# Mutating a helical minibinder against MobC

The starting design is a 64-residue minibinder that lays two helices against its target, the plasmid mobilization relaxosome protein MobC from Lactobacillales.

Target sequence: MKKKLHRNKPLFIYVTEEEKKKILNNMKRANAKTITNYVRELALNEGEIIIYNFSELKDSLSETGKYVYELNKIGNNVNQIAKKVNESDVVATEDVQYLLSQVEQMKSNYETTFNLLLKELNRVMRSN

Starting binder sequence: PSLMELDELVIKAFDDAEAEIEAIRNADNGDSEQTKKKKIIKVIRNLVKTKLKIMHQIIAVLMS

This is the structural model for those sequences.
């Protein structure tokens, strides 16, 4: 399916040198990729997210990625224990206790990670 | 789905797994202790798989 949006109508604005510097600094703080996109999104007021706090959202994404990495490690351990049980038909009590403790840690770490993510997302949404 | 909907799915997955493990432990259906342990491992495996799917969706929302 072909995209229907064509942006082919130019707008020209004249600014002072000081205004240009301020606009460029604001674009940099918002981590916007082009001045055209930055100005258009700001002027249209259609987005609820202000780009200024993108670096803080990136940090929250990194913490979420660390949590997924830890979750994959737990998954590998669960799979290894499941294979051990299938081969021997015996389940060691310490293996079950280990997995249960990992699930409890996974729950606690999720709550912390998501609360930090939500806090940073709300800050980005409100700034403004 | 929204981040809040995805959070609710994660919380539900934990609550459902916890309830299922408790039901396995309390079952009076003749299951041996070894059978109960095997069932608990299966519940934990399913919980991790479900959580990984939801976490990938959360990352996708953040990157959009």
């Amino acid at each position: 399916m072909k995209k229907k949006l064509h942006r082919n109508k130019p707008l020209f604005i004249y600014v002072t040198e000081e205004e240009k510097k301020k606009i460029l600094n604001n674009m940099k703080r918002a981590n916007a990729k082009t001045i055209t996109n930055y100005v258009r999104e700001l002027a249209l007021n259609e987005g609820e997210i202000i780009i200024y706090n993108f670096s803080e959202l990136k940090d929250s994404l990194s913490e979420t990625g660390k949590y997924v990495y830890e979750l994959n490690k737990i998954g590998n351990n669960v799979n290894q224990i499941a294979k051990k049980v299938n081969e021997s038909d015996v389940v060691a009590t310490e293996d079950v206790q280990y997995l249960l403790s990992q699930v409890e840690q996974m729950k606690s770490n999720y709550e912390t990670t998501f609360n930090l993510l939500l806090k940073e997302l709300n800050r980005v949404m409100r700034s403004n | 789905p929204s981040l809040m909907e995805l959070d609710e799915l994660v919380i539900k997955a934990f609550d459902d797994a916890e309830a299922e493990i408790e039901a396995i432990r309390n079952a009076d259906n003749g299951d041996s202790e070894q059978t109960k342990k095997k069932k608990i491992i299966k519940v934990i495996r399913n919980l991790v798989k479900t959580k990984l799917k939801i976490m990938h969706q959360i990352i996708a929302v953040l990157m959009s």

On the binder's first helix, Asp7 and Val10 meet target Tyr110, while Phe14 covers target Val103, Met106 and Lys107. The second helix begins with Gln34, Lys37 and Lys38 around the target loop at Val91, then follows a largely hydrophobic surface to target Leu61. None of these binders has been made or assayed, so all structures and binding effects are predictions.

## Phe14 to Tyr, Arg45 to Gln

With Phe14 changed to Tyr and Arg45 to Gln, predicted affinity falls sharply. The variant cannot be placed reliably, leaving only the old contacts as clues. Tyrosine may push a hydroxyl against target Val103 and Met106, and glutamine may not reach target Asn79, the arginine's hydrogen-bond partner. The starting sequence remains the working design.

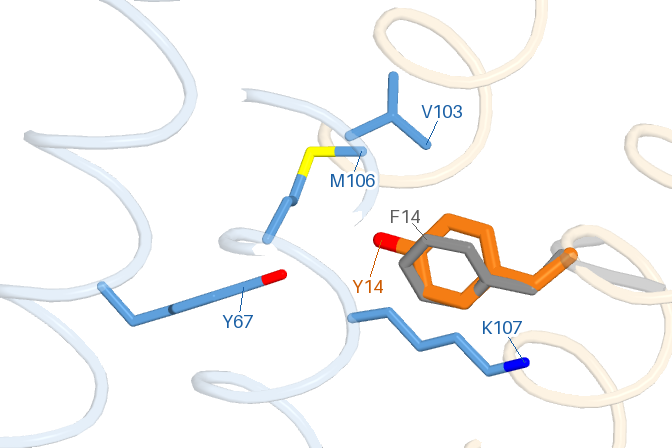
Phe14 to Tyr is overlaid on the earlier pose near target Val103, Met106 and Lys107, with the old side chain gray, the new one orange and target residues blue. Here and below, any dashes link polar atoms that lie close in one sampled model; the text goes by what most predictions agree on, which may be fewer bonds.

## Asp7 to Asn, Leu52 to Ile

Mutating Asp7 to Asn and Leu52 to Ile leaves computed binding about level. Asn7 preserves the hydrogen bond to target Tyr110, and Ile52 stays against target Leu71 while also reaching Asn72. Both seem to do their predecessors' jobs, and neither is kept.

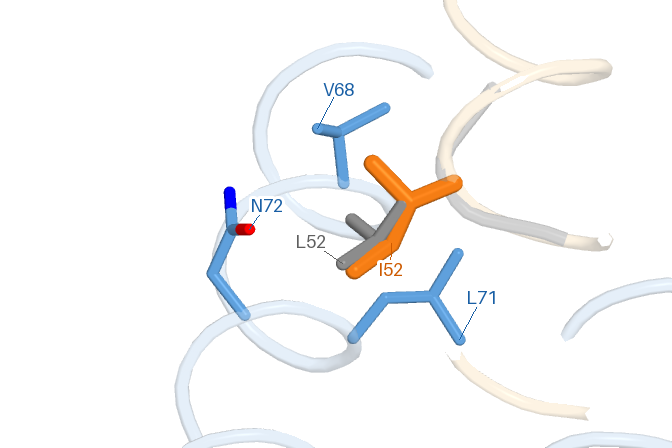
Leu52 to Ile is shown beside target Val68, Leu71 and Asn72.

## Val10 to Leu, Phe14 to Glu, Ile58 to Val

The variant combining Val10 to Leu, Phe14 to Glu and Ile58 to Val is far inferior by the score. No dependable binding arrangement emerges. Glu14 is a plausible cause, since it puts a charge where a ring covered target Val103 and Met106, but its effect is not isolated.

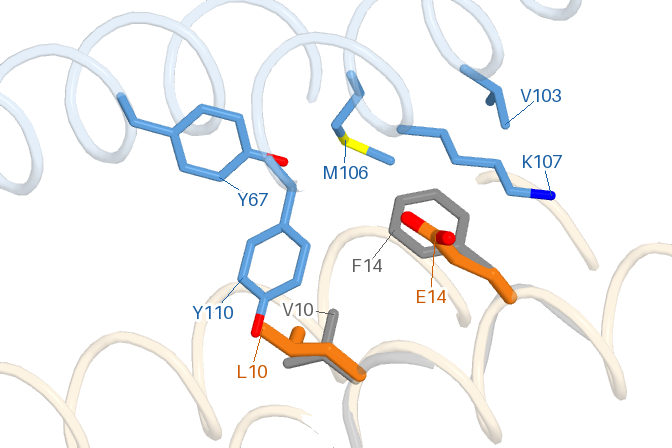
Phe14 to Glu and Val10 to Leu are overlaid on the earlier pose near target Val103, Met106 and Tyr110.

## Lys37 to Gln, Ile41 to Arg

When Lys37 becomes Gln and Ile41 becomes Arg, the modelled interface deteriorates severely, and the binder's placement is uncertain. Ile41 normally nestles among target Val91, Val96 and Leu99, a nonpolar site that probably resists a long, charged arginine. The hydrogen bond from Lys37 to target Thr93 is also at risk.

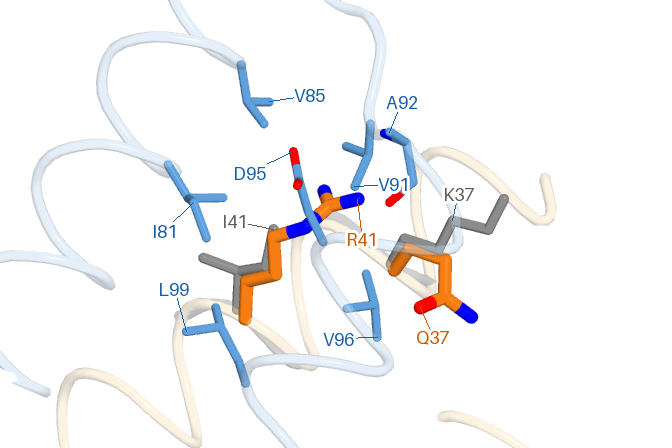
Ile41 to Arg and Lys37 to Gln are superimposed on the earlier pose near target Val91, Val96 and Leu99.

## Ile40 to Leu, Val48 to Ile, Leu52 to Lys

Ile40 to Leu, Val48 to Ile and Leu52 to Lys together have a roughly neutral predicted effect. The larger Ile48 reaches beyond target Met106 to Leu71, Ile74, Gly75 and Val78, and Lys52 hydrogen-bonds to target Asn72. Binder Ile41, however, loses target Val96. The extra contacts bring no net gain, and the working design stands.

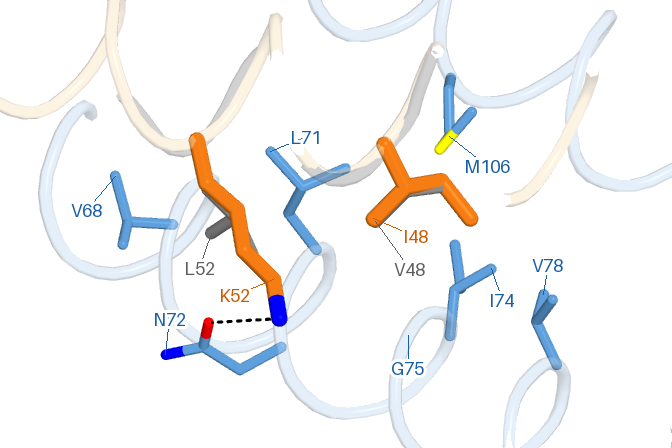
Val48 to Ile and Leu52 to Lys appear with target Leu71, Asn72, Ile74 and Met106.

## Ile21 to Trp, Gln34 to Trp, Ile59 to Phe

Computed binding goes down steeply with Ile21 to Trp, Gln34 to Trp and Ile59 to Phe. The complex is too uncertain for new contacts to be read. Gln34 ordinarily hydrogen-bonds to the backbone of target Val91, which tryptophan may fail to do. The other rings could crowd target Leu100 and Thr64.

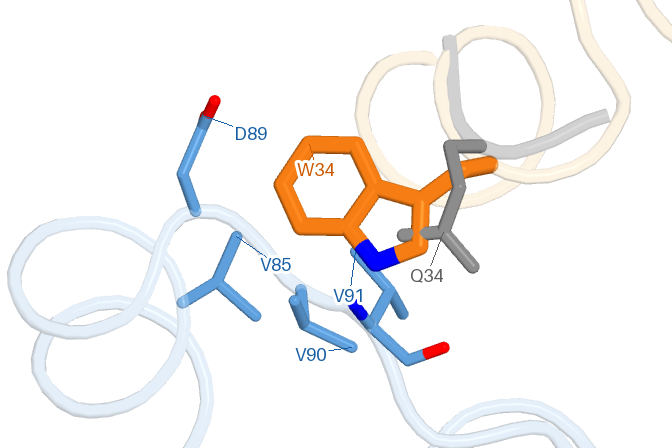
Gln34 to Trp is laid onto the earlier pose beside target Asp89, Val90 and Val91.

## Arg25 to Lys, Val43 to Thr

After Arg25 changes to Lys and Val43 to Thr, predicted affinity rises. Arg25 only grazes target Leu100, and neither new residue touches the target consistently, so the contacts do not explain the gain. Both mutations enter the working design.

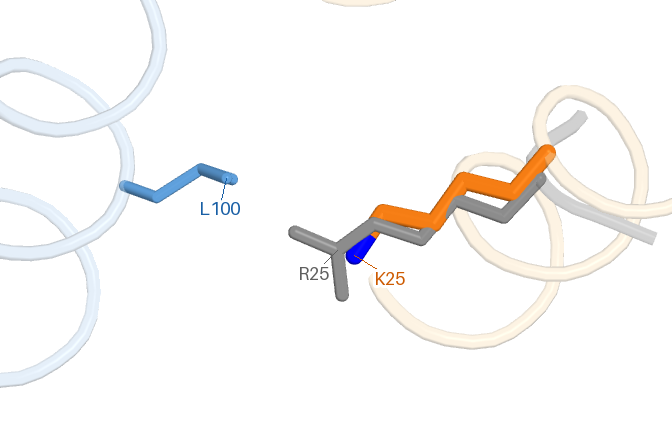
Arg25 to Lys is shown with target Leu100.

## Asp7 to Asn, Ile58 to Val

Pairing Asp7 to Asn with Ile58 to Val has a negative predicted effect. Asn7 still hydrogen-bonds to target Tyr110, but it and binder Lys51 lie less snugly against that residue. Binder Phe14 trades target Val103 for Tyr110, while Val58 makes only glancing contact. Asn7 was tolerated earlier, which casts some suspicion on the smaller Val58, though the backgrounds differ.

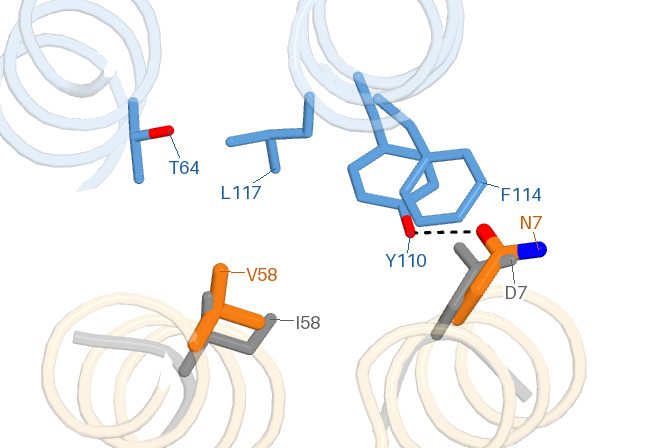
Asp7 to Asn and Ile58 to Val appear with target Thr64, Tyr110, Phe114 and Leu117.

## Asp7 to Ala, Lys37 to Met, Val48 to Thr

With Asp7 to Ala, Lys37 to Met and Val48 to Thr, computed binding goes down. Ala7 bonds to target Tyr110 only through its backbone. Met37 keeps the lysine's neighbours but loses the hydrogen bond to target Thr93, and the more polar Thr48 merely brushes target Leu71 and Met106. Any of these losses could contribute.

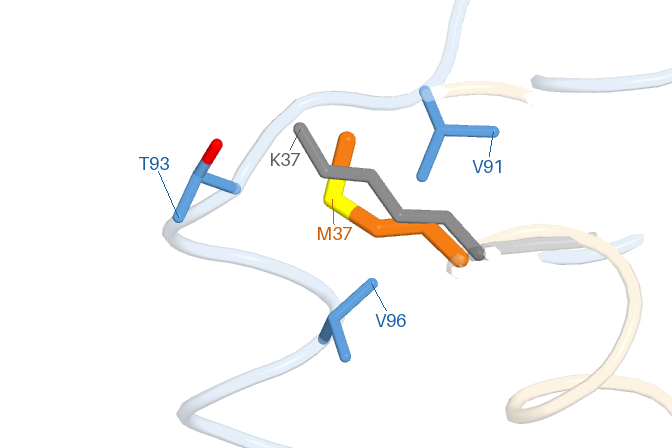
Lys37 to Met is shown against target Val91, Thr93 and Val96.

## Leu3 to Met, Lys38 to Met, Arg45 to Lys

Changing Leu3 to Met, Lys38 to Met and Arg45 to Lys gives a variant that is inferior by the score. Met38 still rests on target Val85 and Val91 but has no charge to sustain the salt bridge with Asp89. Lys45 drops the hydrogen bond to target Asn79, and Met3 remains peripheral. The missing polar links are a likely cost.

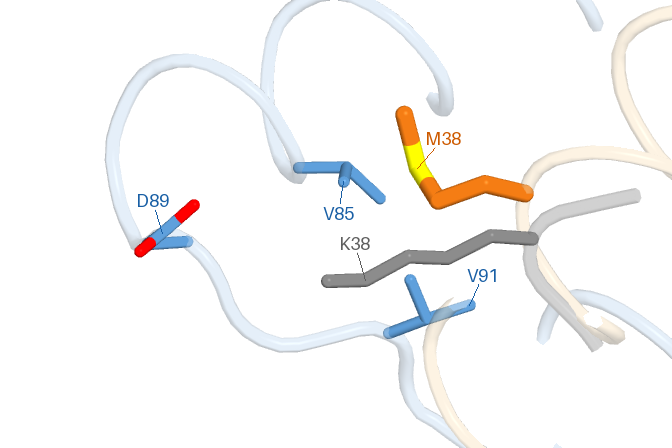
Lys38 to Met is drawn beside target Val85, Asp89 and Val91.

## Ile21 to Tyr, Gln34 to Ile, Ile44 to Phe

For Ile21 to Tyr, Gln34 to Ile and Ile44 to Phe, the predicted effect is strongly negative, with no trustworthy placement of the binder. Both original isoleucines touch target Leu100, where rings may be too bulky. The side chain of Ile34 also cannot hydrogen-bond to the target loop.

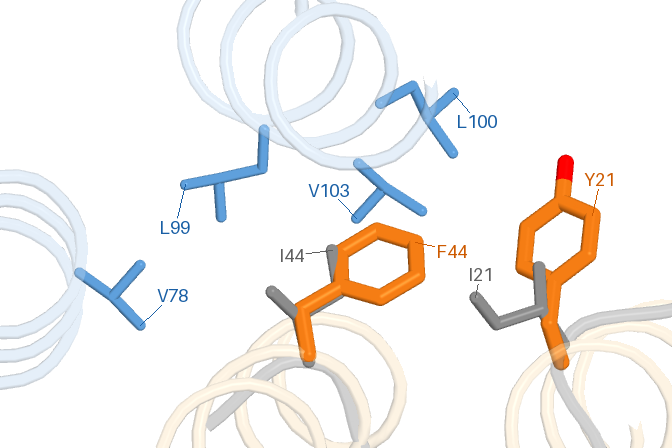
Ile44 to Phe and Ile21 to Tyr appear with target Leu99, Leu100 and Val103.

## Lys37 to Tyr, Lys38 to Arg, Ile40 to Phe

This variant takes Lys37 to Tyr, Lys38 to Arg and Ile40 to Phe, and predicted affinity falls. Arg38 keeps the salt bridge to target Asp89 and adds a hydrogen bond to its backbone, while Phe40 settles against target Val96. Tyr37 loses the bond to target Thr93, which may outweigh those additions.

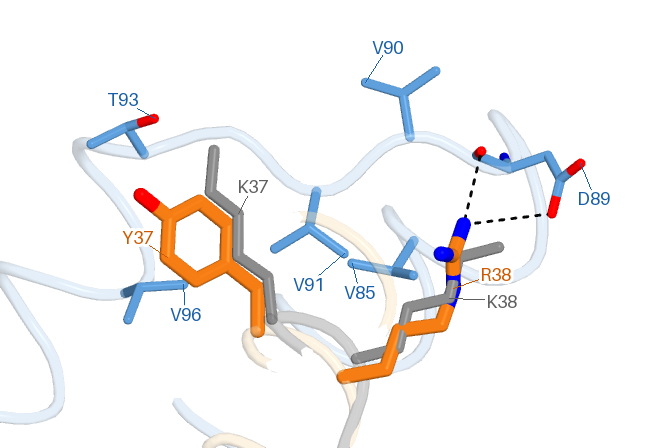
Lys38 to Arg and Lys37 to Tyr are shown around target Asp89, Val91 and Thr93.

## Asp7 to Val, Val10 to Trp, Lys37 to Tyr

On mutating Asp7 to Val, Val10 to Trp and Lys37 to Tyr, the modelled interface deteriorates. Trp10 spreads across target Leu71, Tyr110 and Phe114, but binder Val48 loses target Leu71 and Met106. The hydrogen bonds to target Tyr110 and Thr93 also disappear, and added bulk apparently fails to compensate.

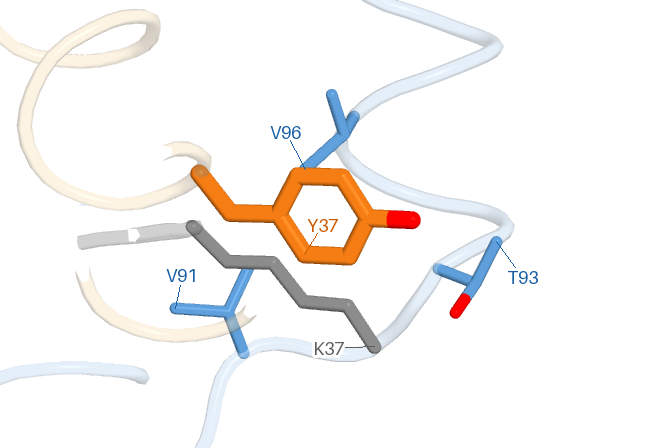
Lys37 to Tyr is drawn with target Val91, Thr93 and Val96.

## Asp7 to Asn, Lys51 to Val, Leu52 to His

With Asp7 to Asn, Lys51 to Val and Leu52 to His, computed binding goes up sharply. Val51 gives up the lysine's hydrogen bond to target Tyr67 and touches only Leu71, perhaps sparing the cost of burying a charge. His52 stays on target Leu71 and gains a hydrogen bond to Asn72, while Asn7 retains the aspartate's contacts.

Earlier variants with Asn7 or a bond to target Asn72 showed no gain. That points toward Val51, although no variant isolates it. All three mutations join the working design.

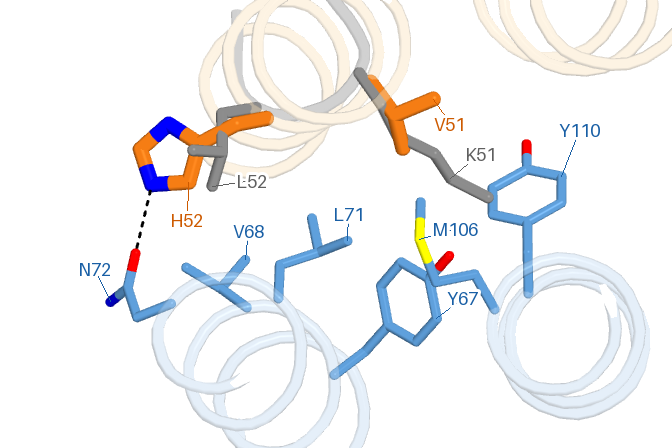
Lys51 to Val and Leu52 to His appear beside target Tyr67, Leu71 and Asn72.

## Val10 to Met, Arg45 to Lys

Taking Val10 to Met and Arg45 to Lys leaves predicted affinity essentially unchanged. Met10 maintains contact with target Tyr110, and Lys45 stays on target Val78 but again loses Asn79. That hydrogen bond therefore looks dispensable, making the lost salt bridge a stronger suspect in the earlier Met38 variant. Neither mutation is carried forward.

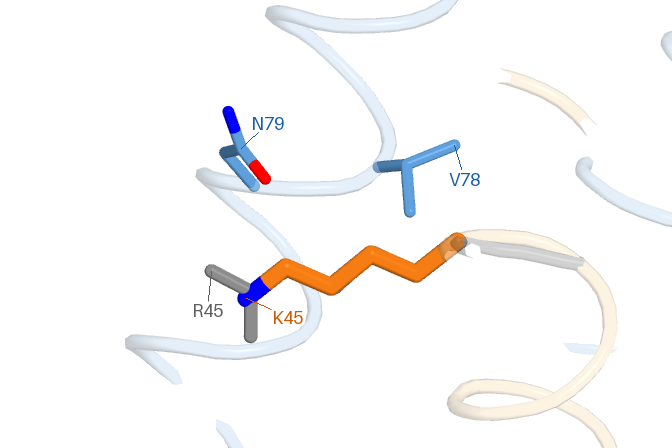
Arg45 to Lys is shown next to target Val78 and Asn79.

## Lys37 to Thr, Ile44 to Gln

Lys37 to Thr with Ile44 to Gln is markedly inferior by the score. The short Thr37 loses target Thr93 and Val96, and polar Gln44 loses target Leu99 and Leu100. Binder Gln34 also gives up its bond to the target Val91 backbone, suggesting that this whole end of the interface loosens.

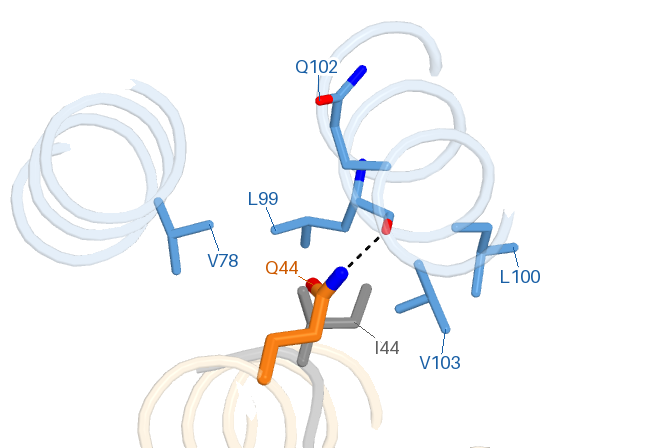
Ile44 to Gln is drawn among target Leu99, Leu100 and Val103.

## The resulting design

The best design carries Asp7 to Asn, Arg25 to Lys, Val43 to Thr, Lys51 to Val and Leu52 to His. It is far superior to the start by the score, and its interface is predicted with confidence.

Final binder sequence: PSLMELNELVIKAFDDAEAEIEAIKNADNGDSEQTKKKKIIKTIRNLVKTVHKIMHQIIAVLMS

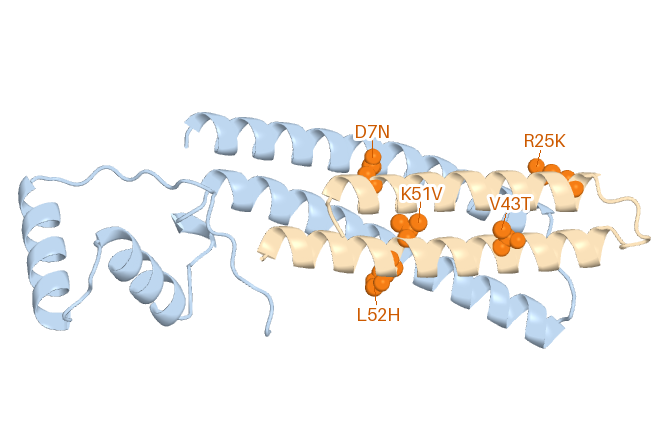
The final complex shows the target in pale blue and the binder in pale orange, with mutated side chains as orange spheres.

## What MobC wants from a binder

The predictions favor a hydrophobic centre, with binder Phe14 over target Val103 and Met106, and binder Ile41 and Ile44 along target Val96, Leu99 and Leu100. Beside target Leu71, they favor a small nonpolar Val51 together with His52, which can hydrogen-bond to target Asn72.

Polar anchors flank this centre. Binder position 7 suits Asp or Asn for bonding to target Tyr110. At the other end, the models prefer binder Gln34 for the target Val91 backbone, Lys37 for target Thr93 and a positive residue at 38 for target Asp89. Every variant replacing Lys37 fares worse, whereas binder position 52 accepts varied side chains.

Because mutations came in groups, individual roles remain inferences. On that basis, the predictions favor avoiding polar or charged replacements at binder positions 14, 41 and 44, several bulky rings added at once, and extra nonpolar contact bought at the expense of the polar anchors.